Designing a nanobody against bacterial methionyl-tRNA formyltransferase

The chemical problem at this site was that aromatic rings, polar side chains and exposed backbone lay close together. Covering a ring calls for a close nonpolar fit, while covering a polar group means replacing the hydrogen bonds it made with water. The target was bacterial methionyl-tRNA formyltransferase, possibly just one domain of it, and the binder was a 120-residue nanobody. Nothing was measured experimentally, so all structures and binding effects are computational predictions.

Target sequence: MATYEGWCKADDVQVKWEENTSTVFNMIRGADPQPGANTTFNGTKLSLYDAAASSDNTAIPGTVISIGEFGIQISTGDGAVNIGRVRESGSGKVTSSEWAESVGLAVGDLLGT

Starting nanobody: EVQLVESGGGLVQPGGSLRLSCAASGFTFSTYAMAWFRQAPGKEREFVAESLSSNSNFYGASVVGRFTMSRDDSKNTVYLQMNSLRAEDTAVYYCAASKIRTTGGSPAYWGQGTLVTVSS

Computed backbone of the complex, before any changes:
Amino acid sequence: MATYEGWCKADDVQVKWEENTSTVFNMIRGADPQPGANTTFNGTKLSLYDAAASSDNTAIPGTVISIGEFGIQISTGDGAVNIGRVRESGSGKVTSSEWAESVGLAVGDLLGT
Amino acid sequence: EVQLVESGGGLVQPGGSLRLSCAASGFTFSTYAMAWFRQAPGKEREFVAESLSSNSNFYGASVVGRFTMSRDDSKNTVYLQMNSLRAEDTAVYYCAASKIRTTGGSPAYWGQGTLVTVSS
């Protein structure tokens, strides 16, 4: 069991961006492909897939620090993760690039809001 | 014209090491994200590593702790140092490049690939 606050909660796979990179990375990869770790953007829930981790970047946790064809990079408590694909509820998986274009995501935007 | 040329693939024993190189031309290297992907027979292309800059590198779960990506902006080249190789690392490895943007995505350019075989 990873945490004491996650006893029997439906939100056990919700990403808390303020946690350190290893915790965020392991949650996302442990939930990939099912059920998919989730976050929100402008109130819309999305699941996160194809995580990669870096220890070399810091900003306010949850901040989008890069957008590109290979994924979107989001800051954590002590580093960053790259997310290669996402899925909104009721939709299929798409690349993070396709999703970012569809919702107008910009560097500096905050996930988990 | 954008060109990405991979080299350094080959046959290596399990537990061994190999270093891939990707020489890039046709764009301003420092404004592009560089990445390595791989594809094994019958599998989807898999993200391996990405470098946004010399001190911003990301690694996929299957390779973290074993592979190290680096870039040399003076030579327009990225490297993938692959240590502790396993049979599961057998794949064609592709170098890829995409312009870093503040909004939306941009198209990727892909190299031809270099084959890495991990086998006794």

Numbering runs sequentially along each chain and follows no antibody scheme. In the starting model, the binder's A33, A35, F37, E50, A96, S98 and A108 surrounded target F70. The binder's CDR2 loop lay along target A52 to S54, and its CDR3 loop reached target E69, A106 and V107. Every mutation below was in the binder, and each candidate was compared with its parent, meaning the best design up to that point.

The first candidate carried S56→N in CDR2, and no effect on affinity was expected. Serine had only grazed target D56 and N57, and asparagine added a similarly faint touch on target S54. The longer side chain formed no steady hydrogen bond here, and the starting design remained the parent.

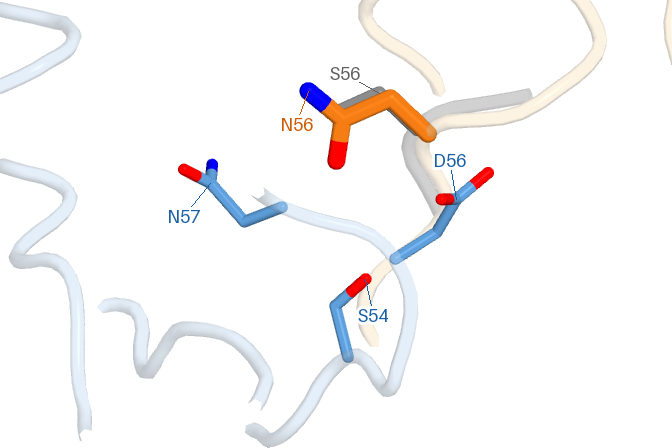
S56→N beside target S54, D56 and N57, with the old side chain in gray, the new one in orange and target residues in blue. In every panel, a dashed line is a polar contact in that particular model; the description keeps to bonds found in a majority of the models.

Carrying T102→R in CDR3, the modelled complex appeared about as stable as the parent's. Both residues made the same backbone-to-backbone hydrogen bond with target V107. Such a bond uses no side-chain atoms, which probably explains why a much longer, charged residue made so little difference. The mutation was not kept.

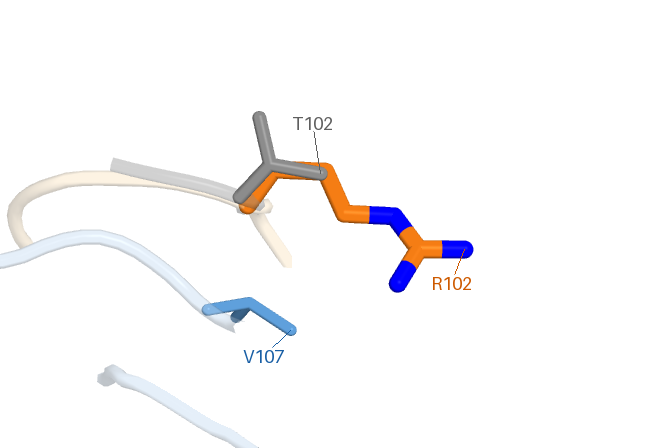
T102→R beside target V107.

With A33→S in CDR1, S56→N in CDR2 and I100→E in CDR3, the nanobody was predicted to be a stronger binder than the parent. This time N56 hydrogen-bonded to target S54 and rested against target D56. S33 had less contact with target F70 than alanine had, and E100 only brushed target S66, as isoleucine had. The new hydrogen bond was an appealing explanation, but S56→N alone had changed little, so the credit could not go to one mutation. All three were carried forward in the new parent.

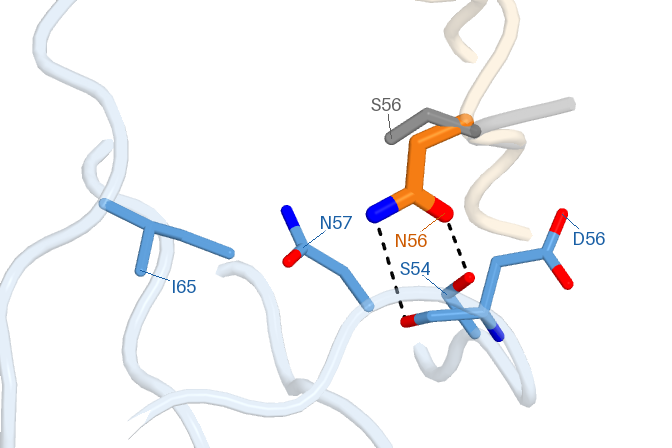
S56→N with target S54, D56, N57 and I65.

Next came E50→D and N57→S in CDR2 with S98→G in CDR3, and the variant was predicted to bind far more weakly than the parent. It could not be placed reliably on the target. In the parent, E50 lay against target F70 and hydrogen-bonded to target Q73, binder N57 made a backbone hydrogen bond to target S54, and S98 also touched F70. All three replacements were smaller. Aspartate may have fallen short of Q73, and glycine may have loosened the wall around F70, but neither idea was tested separately.

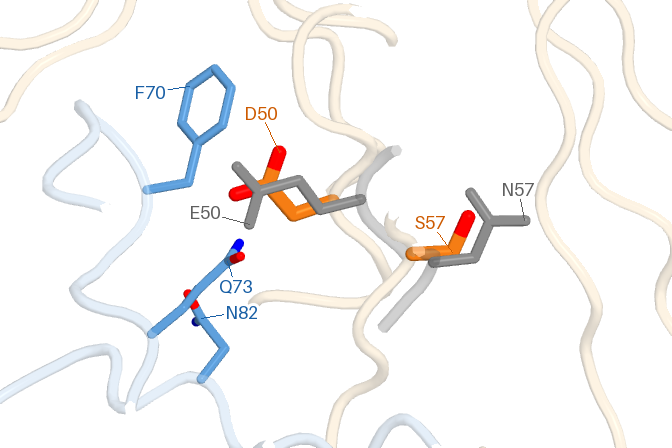
E50→D and N57→S with target F70, Q73 and N82.

The variant with T103→Y, S106→H and A108→N, all in CDR3, was seemingly a far weaker binder when modelled with the target. No dependable binding geometry emerged. T103 had rested on target A106, S106 had skimmed target E69, and A108 had sat against both E69 and F70. Enlarging three small side chains at once plausibly crowded the loop off this surface.

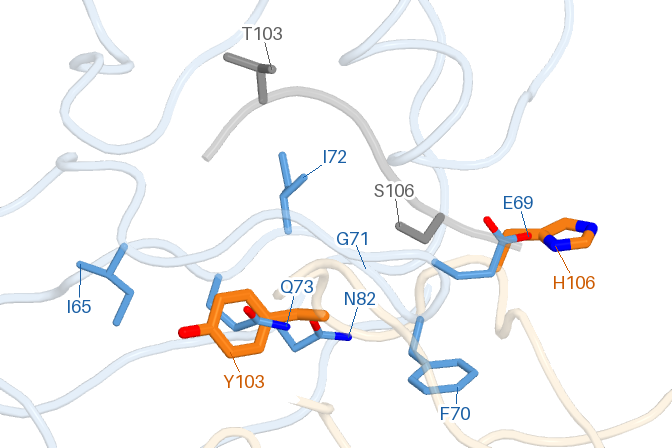
T103→Y and S106→H, overlaid on the parent's pose, near target E69, F70 and Q73.

Following F58→Y and Y59→F in CDR2 and G104→A in CDR3, predicted binding was sharply reduced. The model found no convincing way to dock this candidate. F58 had nestled among target A52, A53, S54, Q73, A80, V81 and N82, where an added hydroxyl might have lacked room or a partner. Y59 had bonded to target A53 through its backbone, which phenylalanine could in principle also do. G104 had lightly touched target I67 and L105, and alanine would restrict the loop's shape there. Any of these conservative-looking swaps could have been responsible.

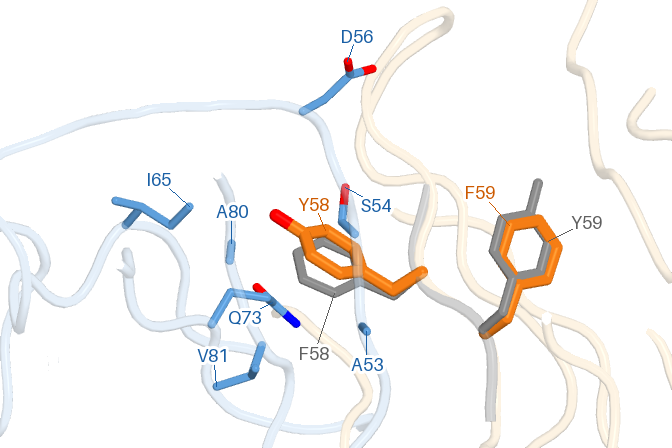
F58→Y and Y59→F, overlaid on the parent's pose, near target A53, S54, Q73, A80 and V81.

For P107→E in CDR3, the predicted effect on affinity was beneficial. Neither proline nor glutamate made steady contact with the target, but the surrounding loop changed its grip. Binder S98 gained a hydrogen bond to the backbone of target E69, S106 gained one to E69 as well, and R101 paired backbone to backbone with target I67. T103 lost its contact with target A106. Proline's ring constrains the backbone, so removing it probably let the loop settle more favorably. This candidate became the parent.

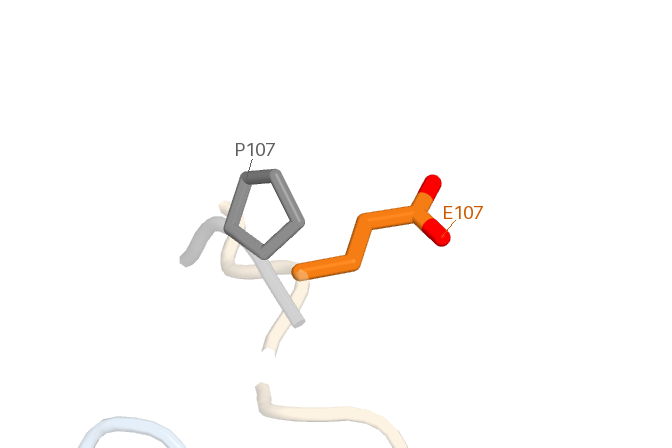
P107→E, with no target residue close enough to be drawn.

Carrying T102→R on this new background, the modelled complex again looked about as stable as the parent's. The backbone hydrogen bond with target V107 persisted and arginine added no contact, so threonine stayed.

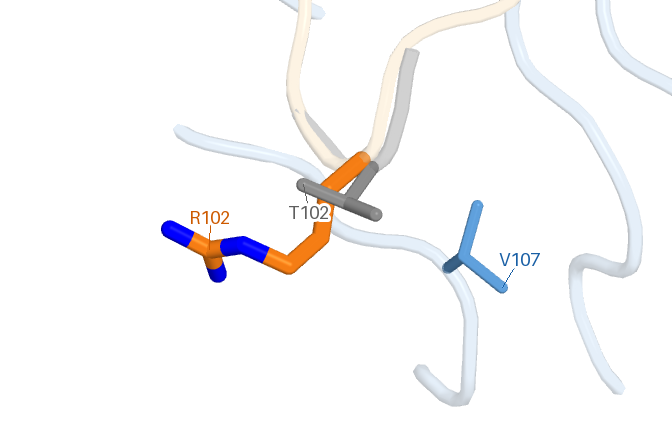
T102→R next to target V107.

With S33→A in CDR1 and E100→R and S106→A in CDR3, the nanobody was predicted to be a much weaker binder than the parent. Binder A106 lay against target G68 and E69 but lacked the hydroxyl with which serine had bonded to E69. Position 33 barely reached target F70 either way. R100 grazed only target I67, where glutamate had grazed S66 too. The lost hydrogen bond and the charge reversal were both plausible costs, although the contacts alone hardly explained so large a drop.

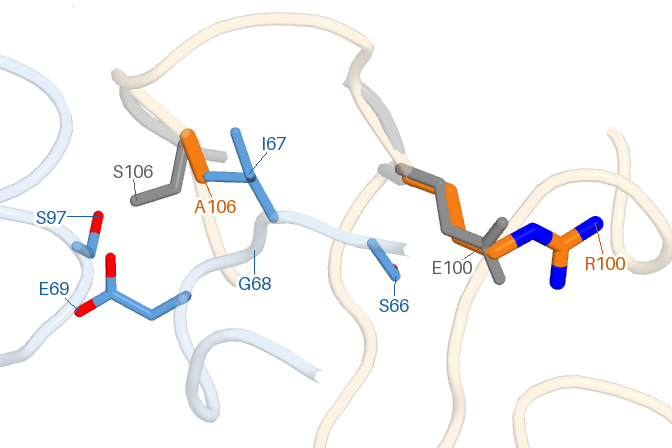
S106→A and E100→R with target S66, I67, G68, E69 and S97.

Another candidate combined S33→L in CDR1 with N57→E and Y59→F in CDR2, and it was expected to bind far more weakly than the parent. Its position on the target was left uncertain. Leucine added bulk near target F70, while the other two mutations altered residues that had made backbone hydrogen bonds to target S54 and A53. Side chains can influence how a backbone lies, so that pairing may have been disturbed. Y59→F had now appeared in two large losses, though never alone.

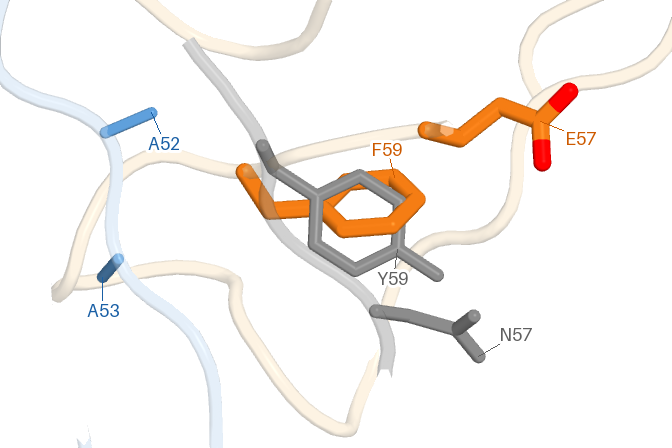
Y59→F and N57→E with target A52 and A53.

The variant with N55→F in CDR2 and S106→A in CDR3 came out of the modelling as a weaker binder. Asparagine had hardly touched target D56, whereas phenylalanine packed against target I65. Binder E44 also gained a salt bridge with target R85, and N56 now bonded to target S54 through backbone in place of its earlier hydrogen bond. Alanine at 106 again touched target G68 and E69 without the hydrogen bond to E69. That loss may have outweighed the added contacts, and the parent stayed.

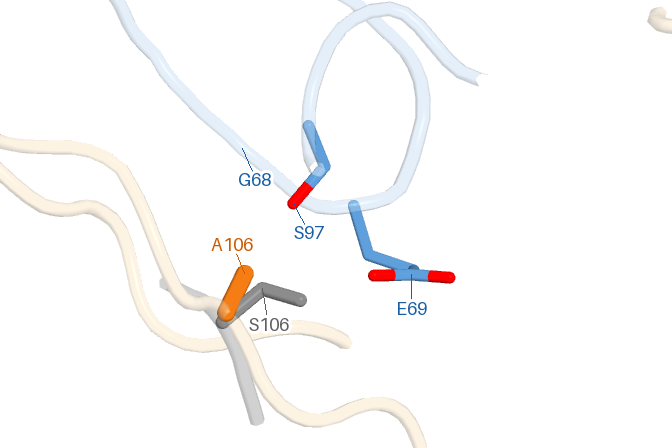
S106→A with target G68, E69 and S97.

Following A35→W in CDR1 and E50→W in CDR2, predicted binding fell steeply. No trustworthy complex was obtained. Both original residues had lined the hollow holding target F70, and E50 had also bonded to target Q73. Aromatic partners can suit a phenylalanine, but two tryptophans probably filled the space that the ring needed.

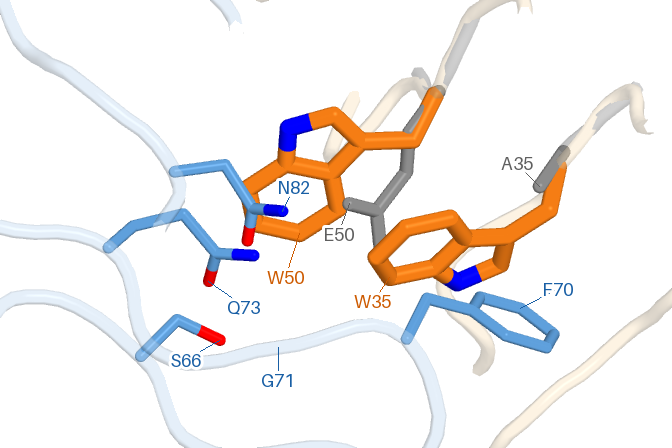
E50→W and A35→W, overlaid on the parent's pose, near target F70, Q73 and N82.

For N56→K in CDR2, the expected effect on affinity was detrimental. Lysine still lay against target D56, but it formed no salt bridge and lost asparagine's hydrogen bond to target S54. This single mutation suggested that, on this background, a well-placed amide was worth more than an opposite charge nearby.

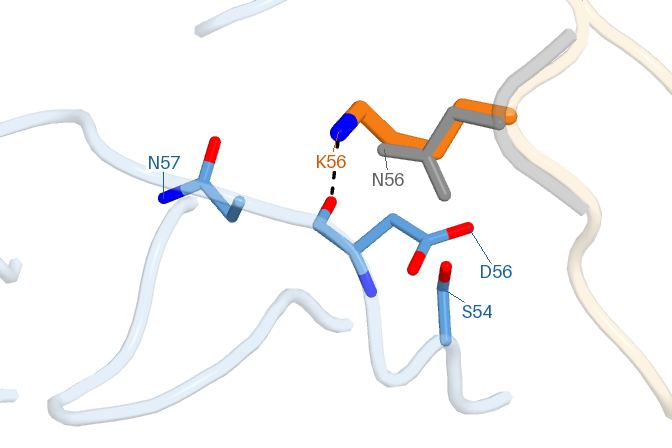
N56→K with target S54, D56 and N57.

Carrying E100→L and T102→R in CDR3, the modelled complex appeared less stable than the parent's. Leucine kept only a faint contact with target I67, and R102 preserved the backbone bond with target V107. Elsewhere, binder G105 gained a backbone hydrogen bond to target S97, while N56 lost its packing against target D56. Since T102→R alone had been neutral on this parent, E100→L was the likelier cause, though its slight contacts did not show why.

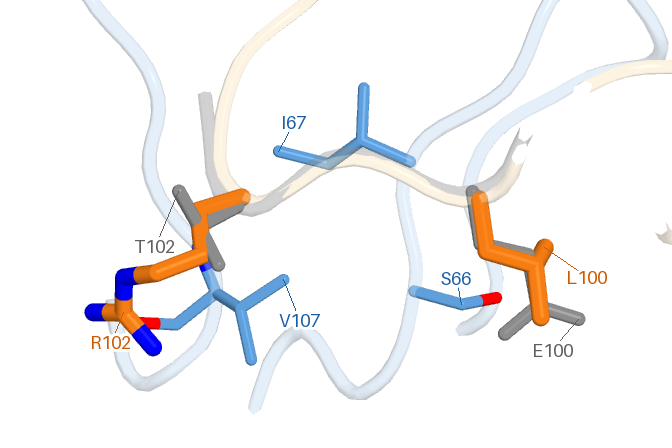
T102→R and E100→L with target S66, I67 and V107.

With A96→Y at the base of CDR3, the nanobody was predicted to be a far weaker binder than the parent. The model could no longer seat it with confidence. Alanine's methyl group had touched target F70 directly, so a tyrosine ring probably competed for the same space.

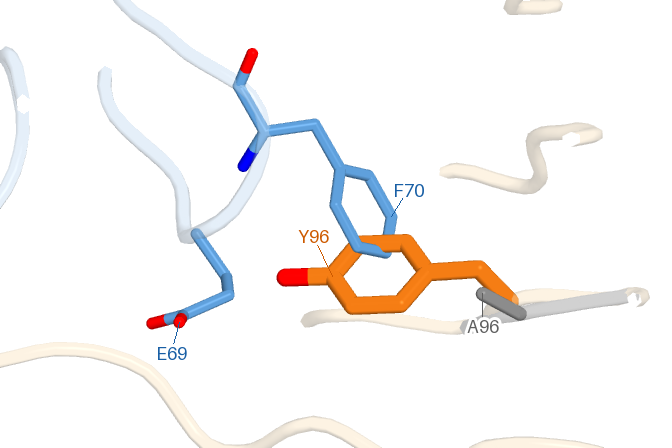
A96→Y, overlaid on the parent's pose, near target E69 and F70.

As for A96→S versus the parent, the variant was predicted to bind far more weakly. Serine still packed against target F70, so no lost contact accounted for the drop. A likely reason was the cost of burying a hydroxyl beside a nonpolar ring. Taken with the tyrosine result, this suggested that position 96 needed to be both small and nonpolar.

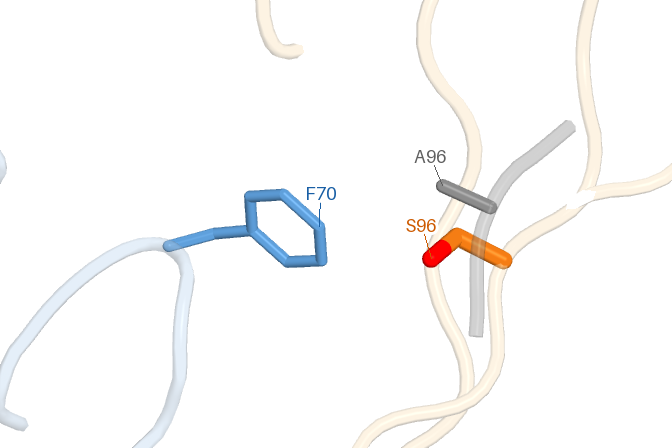
A96→S beside target F70.

The variant with L52→M and N57→T in CDR2, modelled in complex with the target, was seemingly a stronger binder. Methionine lay against target Q73 as leucine had, and threonine retained the backbone hydrogen bond to target S54, so the contacts did not explain the gain. Flexible methionine may have fitted better, or threonine, which favors extended backbone, may have steadied the pairing. Both mutations entered the new parent.

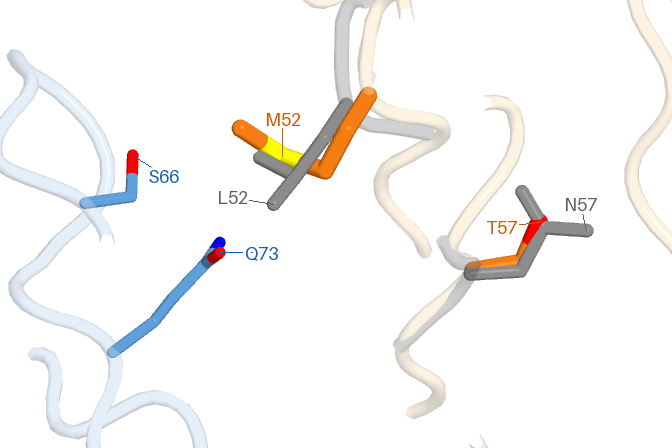
L52→M and N57→T with target S66 and Q73.

Following N56→G and Y59→N in CDR2 and E100→K in CDR3, predicted binding was greatly reduced. The candidate had no well-defined placement on the target. Glycine removed the side chain that had engaged target S54 and D56, asparagine replaced the ring of the residue paired with target A53, and lysine reversed a charge close to target I67. Their separate costs could not be told apart.

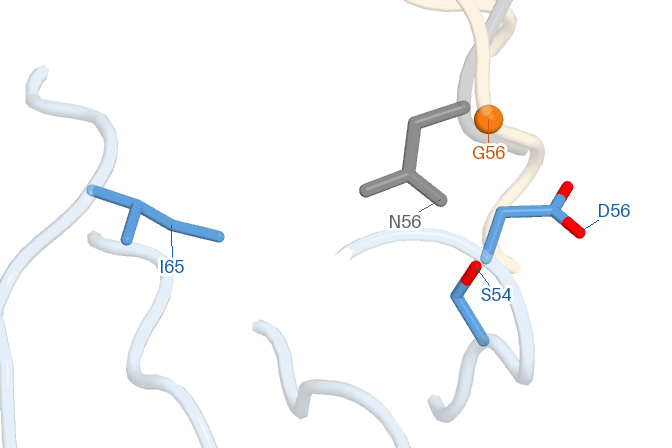
N56→G with target S54, D56 and I65.

The best design overall carried A33→S, L52→M, S56→N, N57→T, I100→E and P107→E. It was predicted to bind far better than the starting nanobody, with a confidently modelled interface.

Final sequence: EVQLVESGGGLVQPGGSLRLSCAASGFTFSTYSMAWFRQAPGKEREFVAESMSSNNTFYGASVVGRFTMSRDDSKNTVYLQMNSLRAEDTAVYYCAASKERTTGGSEAYWGQGTLVTVSS

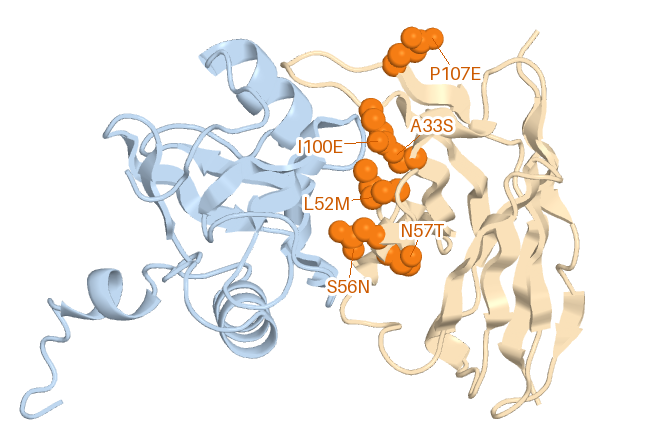
The whole final complex, with the target in pale blue, the binder in pale orange and the side chains that differ from the start as orange spheres.

What the predictions favored for this target was, above all, a close-fitting hollow for its F70, lined in the final binder by A35, F37, E50, A96, S98 and W110. Position 96 was best left as alanine, and glutamate at 50 also reached target Q73. In CDR2, the favored arrangement had F58 set among the target's strands, M52 against Q73, a short amide at 56 for target S54, and T57 and Y59 making backbone bonds to target S54 and A53. From the framework, F47 touched target A52, A61 touched target F25 and R29, and E44 formed a salt bridge with target R85.

In CDR3, the models favored serines at 98 and 106 for target E69, backbone bonds from 101 and 102 to target I67 and V107, and glutamate over proline at 107. Position 102 accepted threonine or arginine equally. The predictions argued against bulk or a buried hydroxyl at 96 and against lysine at 56. With less certainty, because those mutations came in groups, they also argued against crowding target F70 from 35 and 50, altering F58 or Y59, removing the hydroxyl at 106, or replacing E100 with a basic or nonpolar residue.